# Antibody changes at a tryptophan-bearing site on a bacterial nucleotidyltransferase family protein

A tryptophan in a helix near the C terminus marks this site on the target, a bacterial nucleotidyltransferase family protein. Other aromatic residues accompany it, and an arginine-rich tail follows. The binder is an antibody Fv. All structures and outcomes here are computed, and none rests on a binding measurement.

Target: MRYLFIGKSGAILLGFPDTTQDADLFVEKDAANARALVHALRSLGFRLTGTEAEEIERGKDFVQLRNGPFDLDLVFAPDGIERFEDAWRRRVMVEGFPVCHLDDIIASKEAARRAKDLESLPRLRAFRDYWRSHRREP

Starting design: VH: EVQLQQSGAELVRPGASVKLSCTTSGFTLTDSFIHWVKQRPEQGLEWIGRLDPEDGETKYDPKFQGKATITVDTSSNTAYLHLSSLTSEDTAVYYCDGEQIYGFMDYWGPGTSVTVSS VL: DIVMTQSPSSLTVTTGEKVTMTCKSSQSLLHKELKANALTWYQQKPGQSPKLLIYWAVLRKSGVPDRFTGSGSGTDFTLSISGVQAEDLAVYYCQNYYVEPLTFGAGTKLELK

Predicted structure:
């Protein structure tokens, strides 16, 4: 099964100074992958409706799950990332978890342009700049 | 599973040079900054510097300029700390540490003891 | 260079007590755009390498017990241990993570009776 942490939860795994109890997953759109995901979600305690399971299995672009041990967003086609394989090649492994590169997280939020995304973007860009240049000079 | 292995203890004379090694496994060296930290007996931690294995860029604490040189061999996932013109002040344990991209110094090696004796 | 000053230099306490130690920086560690303080805390048990406890002044590294709490902002930071346990015997270091050189404090040694 292939997936990548994305969004706020992905950024936090990379070290972004925030907290969340939610998870955001970019999931490869593939029938076998989606069936494995439905099985895994049920074993974790998500009570998937027939509609939710069907949506996940056909790879609906965005599925929100609020009926389990934590809030979970599943994204099969995030804005700002053309192909799953491209993001997969750029992934960062954090303690065994595959995470989208920070550039891909920022790009997806820039493309989505929701009010929540626009509010978080300045801090995310500052986080990226911090690691690239900020620490070199007072 | 991330692991760092460091070279064995060194006993050296004043004025000599030494090369310490740090081999990483469980992550690719080019995805991480490698830091070196000095700890003298019964003393605190001193940050020596770091290297970005991707482009070879280094930064050092000014008090280690000319004393320490950090290098990398990406083909063997090994970073090195070169210490020159050794004095008794260089007697210490030297730690390497891996900082993942956007991360912090959270993967410490076991340390290498260097003893400089006259 | 940012100078990091820790106090006290040592503490002796009994199991179950609350412990508080401080770290002061010679310059603010607050990233205004990030709204976060670039300060880390480490634990070094006898004969062991340091271990990251707290990053961004307040966030616990995964696997660190809830009894460890980081707080503070700007130039004044605190590490607290609620209900100290025997395995907490260590030296605790703060580190400037705001700008290189990434200087450490001198440490606070925690001893148990």
């Amino acid at each position: 099964m292939r997936y990548l942490f994305i969004g706020k939860s992905g950024a936090i795994l990379l070290g972004f100074p925030d907290t969340t109890q939610d998870a955001d997953l970019f999931v490869e759109k593939d029938a076998a992958n989606a069936r494995a995901l439905v099985h895994a979600l049920r074993s974790l305690g998500f009570r998937l409706t027939g509609t939710e399971a069907e949506e996940i299995e056909r790879g609906k672009d965005f599925v929100q799950l609020r009926n389990g041990p934590f809030d979970l967003d599943l994204v099969f086609a995030p804005d700002g990332i053309e192909r799953f394989e491209d993001a997969w090649r750029r992934r960062v492994m954090v303690e065994g978890f595959p995470v989208c590169h920070l550039d891909d997280i920022i790009a997806s939020k820039e493309a989505a342009r929701r009010a929540k995304d626009l509010e978080s973007l300045p801090r995310l860009r500052a986080f990226r700049d911090y690691w690239r240049s900020h620490r070199r000079e007072p | 599973e991330v692991q760092l292995q460091q070279s064995g203890a060194e006993l050296v004379r004043p004025g000599a040079s030494v090369k310490l090694s740090c081999t990483t496994s469980g992550f690719t060296l080019t995805d991480s900054f490698i830091h070196w930290v000095k700890q003298r007996p019964e003393q605190g931690l001193e940050w020596i510097g770091r290297l970005d294995p991707e482009d070879g860029e280094t930064k050092y604490d000014p008090k280690f300029q000319g004393k320490a040189t950090i290098t990398v061999d990406t083909s063997s996932n090994t970073a090195y700390l070169h210490l020159s013109s050794l004095t008794s002040e260089d007697t210490a344990v030297y730690y390497c540490d891996g900082e993942q991209i956007y991360g912090f110094m959270d993967y410490w090696g076991p340390g290498t003891s260097v003893t400089v004796s006259s | 260079d940012i100078v990091m000053t820790q106090s006290p230099s040592s503490l002796t306490v009994t199991t179950g007590e609350k412990v508080t130690m401080t770290c002061k920086s010679s310059q603010s560690l607050l990233h205004k755009e990030l709204k976060a303080n670039a300060l880390t805390w480490y634990q070094q048990k006898p004969g062991q390498s340091p271990k990251l406890l707290i990053y961004w002044a307040v966030l616990r590294k995964s696997g660190v017990p809830d009894r460890f709490t980081g707080s503070g902002s700007g130039t004044d930071f605190t590490l607290s241990i609620s209900g100290v346990q025997a395995e907490d015997l260590a030296v605790y270091y703060c580190q400037n993570y705001y700008v290189e050189p990434l200087t450490f404090g001198a440490g606070t040694k925690l001893e148990l009776k």

Numbering is sequential along each chain. Binder residues are labelled heavy or light, and unlabelled residues belong to the target. Each step modifies the working design, the best so far, and is compared with it.

At the start, heavy Y102, heavy F104 and light Y97 lie against W131. Light L34 and light W56 cover P17 and F127, and heavy E99 forms a salt bridge with R135.

## Heavy F104→Y / light L34→H / light Y55→F

In predicted binding, heavy F104→Y / light L34→H / light Y55→F is a large step backward. The variant cannot be placed reliably on the target, so its contacts are unknown.

In the working design, light L34 of CDR-L1 rests against F16, P17, A126 and F127, and its backbone hydrogen-bonds to R123. A polar imidazole may suit this nonpolar patch poorly. Heavy position 104 also gains a hydroxyl beside W131, while framework light position 55, which only grazes G15, loses one. No single change can be blamed, and none is kept.

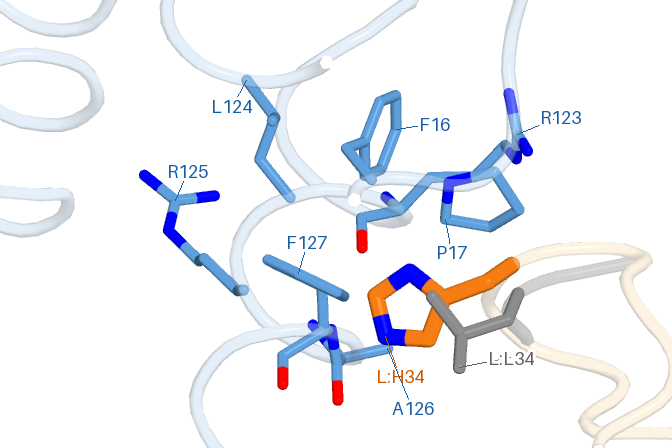
Light L34→H, laid onto the earlier pose near F16, P17, R123, A126 and F127, with the old side chain gray, the new one orange and target residues blue. Only one of the repeated predictions is pictured each time, with dashes for its possible hydrogen bonds; the text goes by what most predictions agree on, which may be fewer bonds.

## Light A38→L

Should the binder carry light A38→L, its affinity is expected to fall. The CDR-L1 alanine scarcely reaches Y130, whereas leucine presses against it. Heavy I101 gains W131, and heavy Y102 leaves F127 while picking up V92 and H101. The added bulk may displace CDR-H3, although the contacts do not clearly explain the loss. Alanine stays.

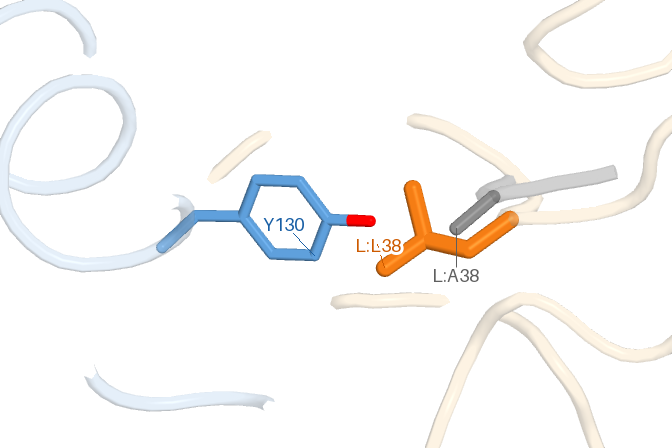
Light A38→L beside Y130.

## Heavy G103→V

What is modelled here is heavy G103→V, and it appears to enhance binding. The CDR-H3 glycine only brushes W131, while valine meets G15, F127 and Y130. A small branched side chain plausibly fills nonpolar space and restrains the loop.

Heavy Y102 gives up L14, L102 and F127, but heavy I101 takes over L14. Light Y97 now lies against R135, which also gains a salt bridge from light E100. The valine enters the working design.

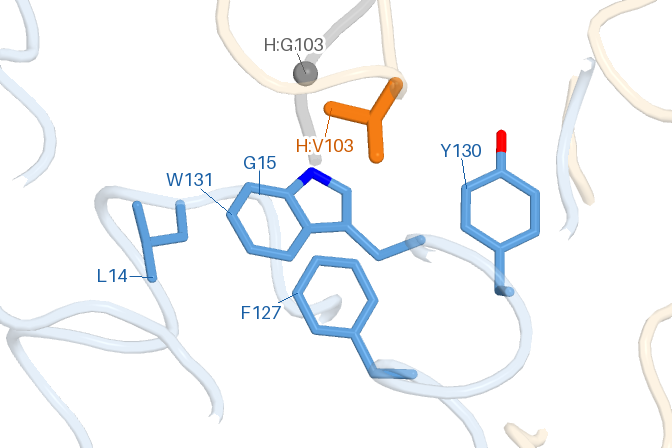
Heavy G103→V among L14, G15, F127, Y130 and W131.

## Light Y97→N

Light Y97→N merits attention because it improves predicted binding. The CDR-L3 tyrosine rests on R135. Asparagine instead hydrogen-bonds to R135 and Y130, with its backbone also bonding to Y130. A compact amide seems to suit these polar partners better than a bulky ring.

The pose shifts as well, so the benefit may not be purely local. Heavy E99 settles against W131, heavy Y102 reaches H101 and L102, and heavy D106 no longer sits near the like-charged E95. Heavy I101 leaves L14, and heavy V103 leaves G15. The asparagine is carried forward.

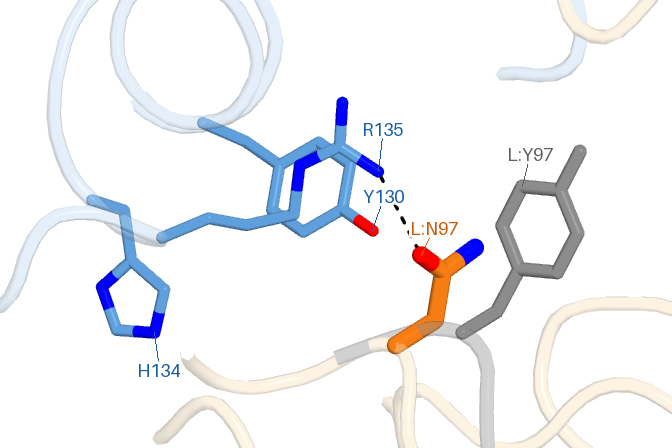
Light Y97→N with Y130, H134 and R135.

## Heavy V103→F

Heavy V103→F versus the working design: the predicted advantage goes to the working design. Valine by now sits against L14. Phenylalanine lies instead among F127, Y130, W131 and R135, and the pose moves again.

Heavy F33 gains H134, and light H31 and light L34 gain Y130, but heavy E99 loses W131 and heavy Y102 loses H101 and R128. The ring probably makes room for itself at the expense of its neighbours. Valine is retained.

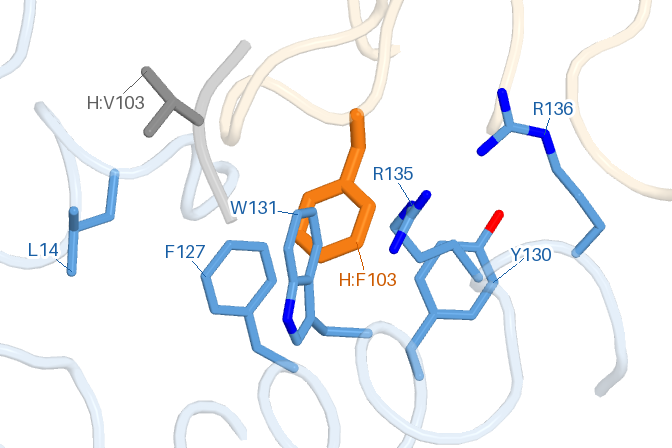
Heavy V103→F, with the old binder laid onto the new pose, near L14, F127, Y130, W131 and R135.

## Heavy I101→K / heavy F104→M / light L34→I

In predicted binding, heavy I101→K / heavy F104→M / light L34→I is an improvement over the working design. Heavy I101 lies against R132, whereas the lysine merely skims W131. Heavy M104 preserves the phenylalanine's backbone hydrogen bond with L14 and its contacts with G15 and W131, but releases F127 and Y130. Light I34 trades F16 for Y130 and keeps P17, A126, F127 and the backbone bond to R123.

H134 changes partners, gaining heavy F33, heavy R50 and a hydrogen bond from heavy D52, while losing light H31 and light Y98. Heavy D52 gives up its salt bridge with R136. The benefit cannot be assigned to one change, and all three are kept.

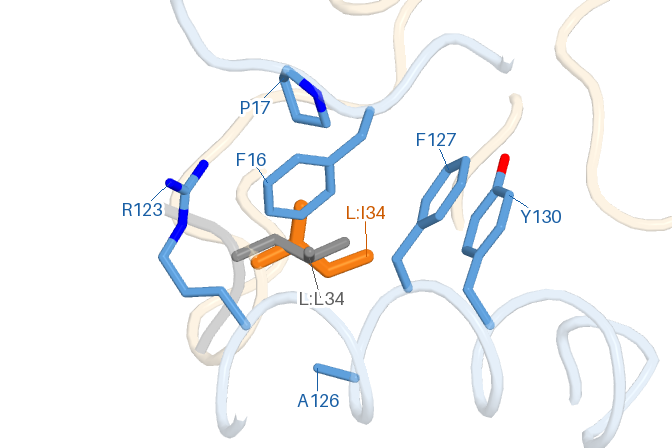
Light L34→I against F16, P17, R123, A126, F127 and Y130.

## Heavy E57→D

With heavy E57→D, affinity is expected to hold steady. Either acid at this CDR-H2 position touches H134, hydrogen-bonds to it and forms a salt bridge with R136. Light E100 additionally leans on R135. The shorter carboxylate apparently reaches the same partners, and glutamate stays.

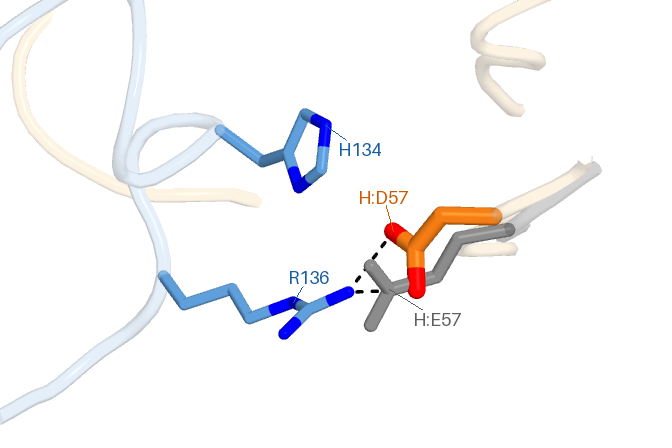
Heavy E57→D beside H134 and R136.

## Light S62→Y

The next model carries light S62→Y, which appears to leave binding unaffected. Serine and tyrosine at this CDR-L2 position both rest against E95. The larger ring finds no further steady partner, as might be expected at an interface rim. Serine remains.

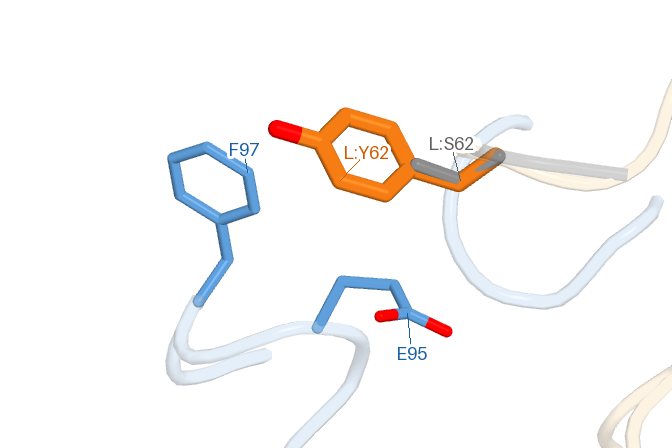
Light S62→Y near E95 and F97.

## Light E100→V

Light E100→V is of interest because it does not move predicted binding. This CDR-L3 residue hydrogen-bonds to R135 backbone to backbone, which valine can do equally well. Valine adds contact with R135 and R136, heavy R50 bonds to the H134 backbone, and light K61 pairs with E95. Against this, heavy E57 loses its bond to H134 and heavy Y102 loses R128. The exchanges may cancel, and the change is set aside.

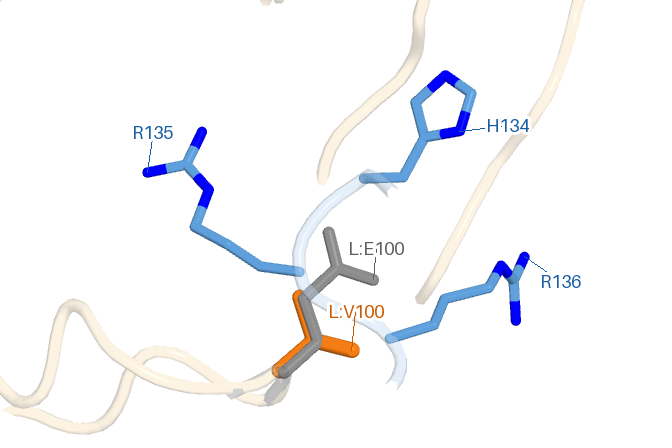
Light E100→V alongside H134, R135 and R136.

## Heavy D52→S / heavy V103→M / light W56→Q

Heavy D52→S / heavy V103→M / light W56→Q versus the working design: the working design has a large predicted advantage. Serine at heavy position 52 loses the hydrogen bond to H134 and hardly reaches it. Heavy M103 abandons L14 and V92 for F127, Y130 and W131, much as phenylalanine did. Light W56 of CDR-L2 bonds to the G15 backbone and covers P17, F127 and Y130, but glutamine keeps only P17.

Heavy K101 gains L14, V94 and a salt bridge with E95, while heavy Y102 loses H101, R128 and its hydrogen bond to R132. Each change removes a plausible support, so their shares are unknown. All are discarded.

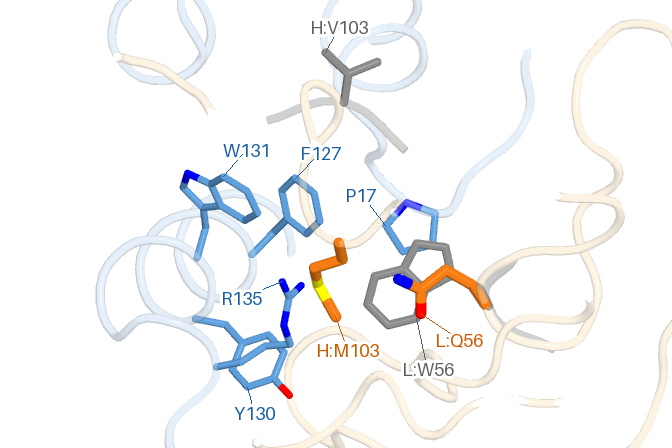
Heavy V103→M / light W56→Q, with the old binder laid onto the new pose, near P17, F127, Y130, W131 and R135.

## Heavy E57→D / heavy M104→F / light V58→S

In predicted binding, heavy E57→D / heavy M104→F / light V58→S is neither a gain nor a loss. Aspartate again reproduces the glutamate's contacts, and light position 58 has no lasting partner in either form. Heavy F104 keeps the L14 backbone bond, G15 and W131, and regains F127 and Y130. This suggests that methionine is not essential to the earlier improvement. The working design stands.

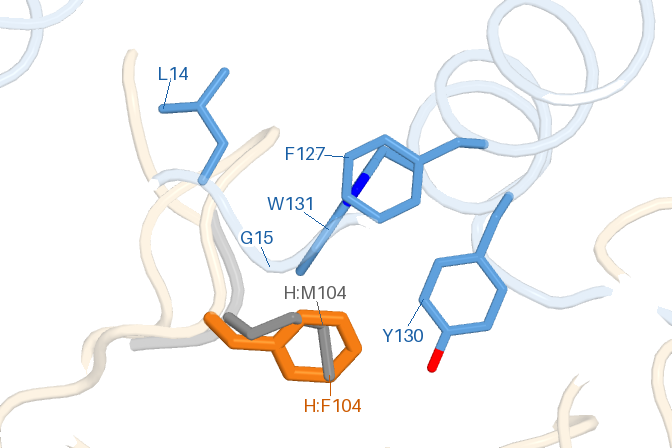
Heavy M104→F among L14, G15, F127, Y130 and W131.

## Heavy D55→Y / light I34→V / light Y55→V

Should the binder carry heavy D55→Y / light I34→V / light Y55→V, its predicted affinity stays about level. Heavy position 55 loses a marginal approach to H134, and light position 55 loses G15. Light V34 keeps P17, A126 and the backbone bond to R123, but falls short of F127 and Y130.

Elsewhere, light K35 meets R123, light E100 meets R135, and heavy E57 no longer rests on H134. The lost contacts are either dispensable or compensated. None of the changes is adopted.

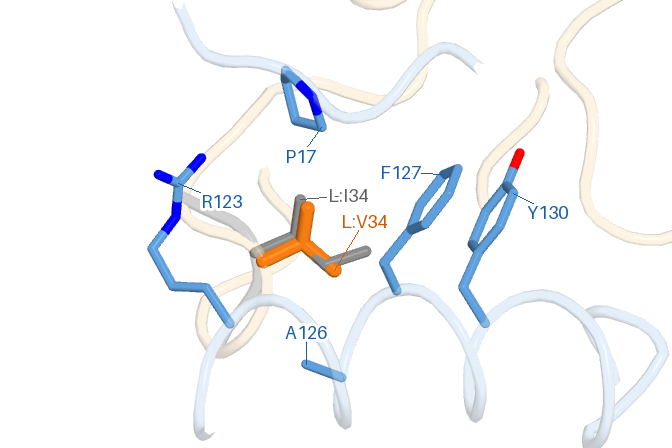
Light I34→V near P17, R123, A126, F127 and Y130.

## Light L102→K

Here light L102→K is modelled, and binding appears unchanged. The CDR-L3 leucine lies against R135, whereas lysine brings a like charge close to it. Any repulsion may be offset as light K61 forms a salt bridge with E95 and light E100 contacts R135. Leucine stays.

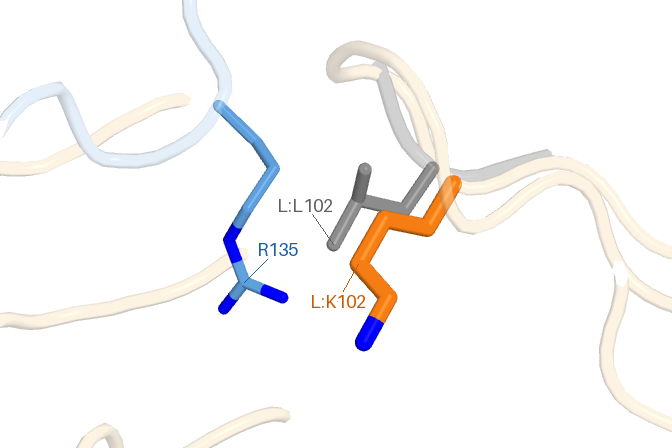
Light L102→K beside R135.

## Light K35→R

Light K35→R versus the working design is a predicted tie. The CDR-L1 lysine only just reaches R123. Arginine lies against it but also brings positive charges together, and the two effects may balance. Lysine is kept.

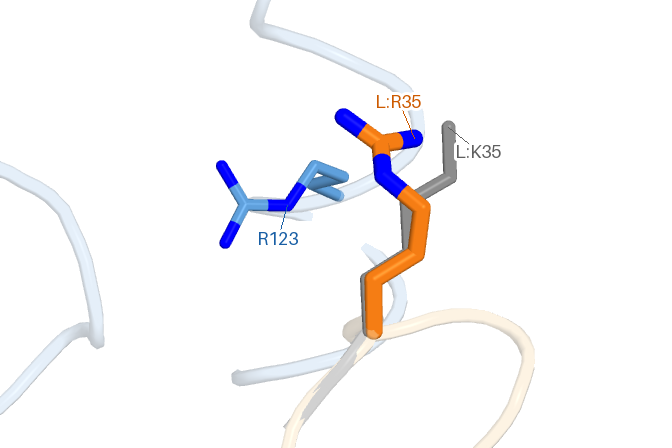
Light K35→R beside R123.

## The final design and what the target wants

The best design carries heavy I101→K / heavy G103→V / heavy F104→M / light L34→I / light Y97→N. It is predicted to bind far better than the starting design, and its interface is modelled with confidence.

Final design: VH: EVQLQQSGAELVRPGASVKLSCTTSGFTLTDSFIHWVKQRPEQGLEWIGRLDPEDGETKYDPKFQGKATITVDTSSNTAYLHLSSLTSEDTAVYYCDGEQKYVMMDYWGPGTSVTVSS VL: DIVMTQSPSSLTVTTGEKVTMTCKSSQSLLHKEIKANALTWYQQKPGQSPKLLIYWAVLRKSGVPDRFTGSGSGTDFTLSISGVQAEDLAVYYCQNNYVEPLTFGAGTKLELK

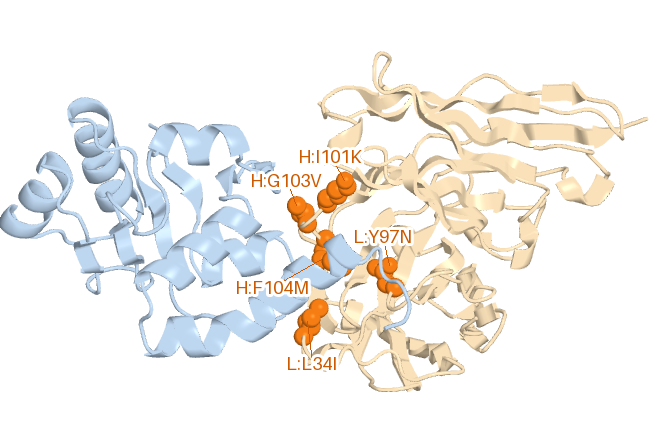
The final complex, with the target pale blue, the binder pale orange and side chains that differ from the start shown as orange spheres.

The predictions favor nonpolar cover over W131, F127, Y130 and the nearby L14, G15 and P17. Heavy Y102 spans H101, L102, R128, W131 and R132, and light W56 covers P17 and the neighbouring rings, so both are best left aromatic, although neither is changed in isolation. Heavy position 103 does best with compact valine. Heavy position 104 accepts methionine or phenylalanine, and light position 34 accepts leucine, isoleucine or valine, each retaining its backbone hydrogen bond.

Toward the tail, the models favor polar partners: asparagine at light position 97 for Y130 and R135, and acids at heavy positions 52, 57 and 99 for H134, R136 and R135, respectively. The changes tried at light positions 35, 62, 100 and 102 make little predicted difference.

The clearest things to avoid are extra bulk at light position 38 and a large ring at heavy position 103. Polar replacements at light positions 34 and 56 are also suspect, though they appear only in combinations. In these predictions, a side chain that touches more of the target helps little if it displaces its neighbours.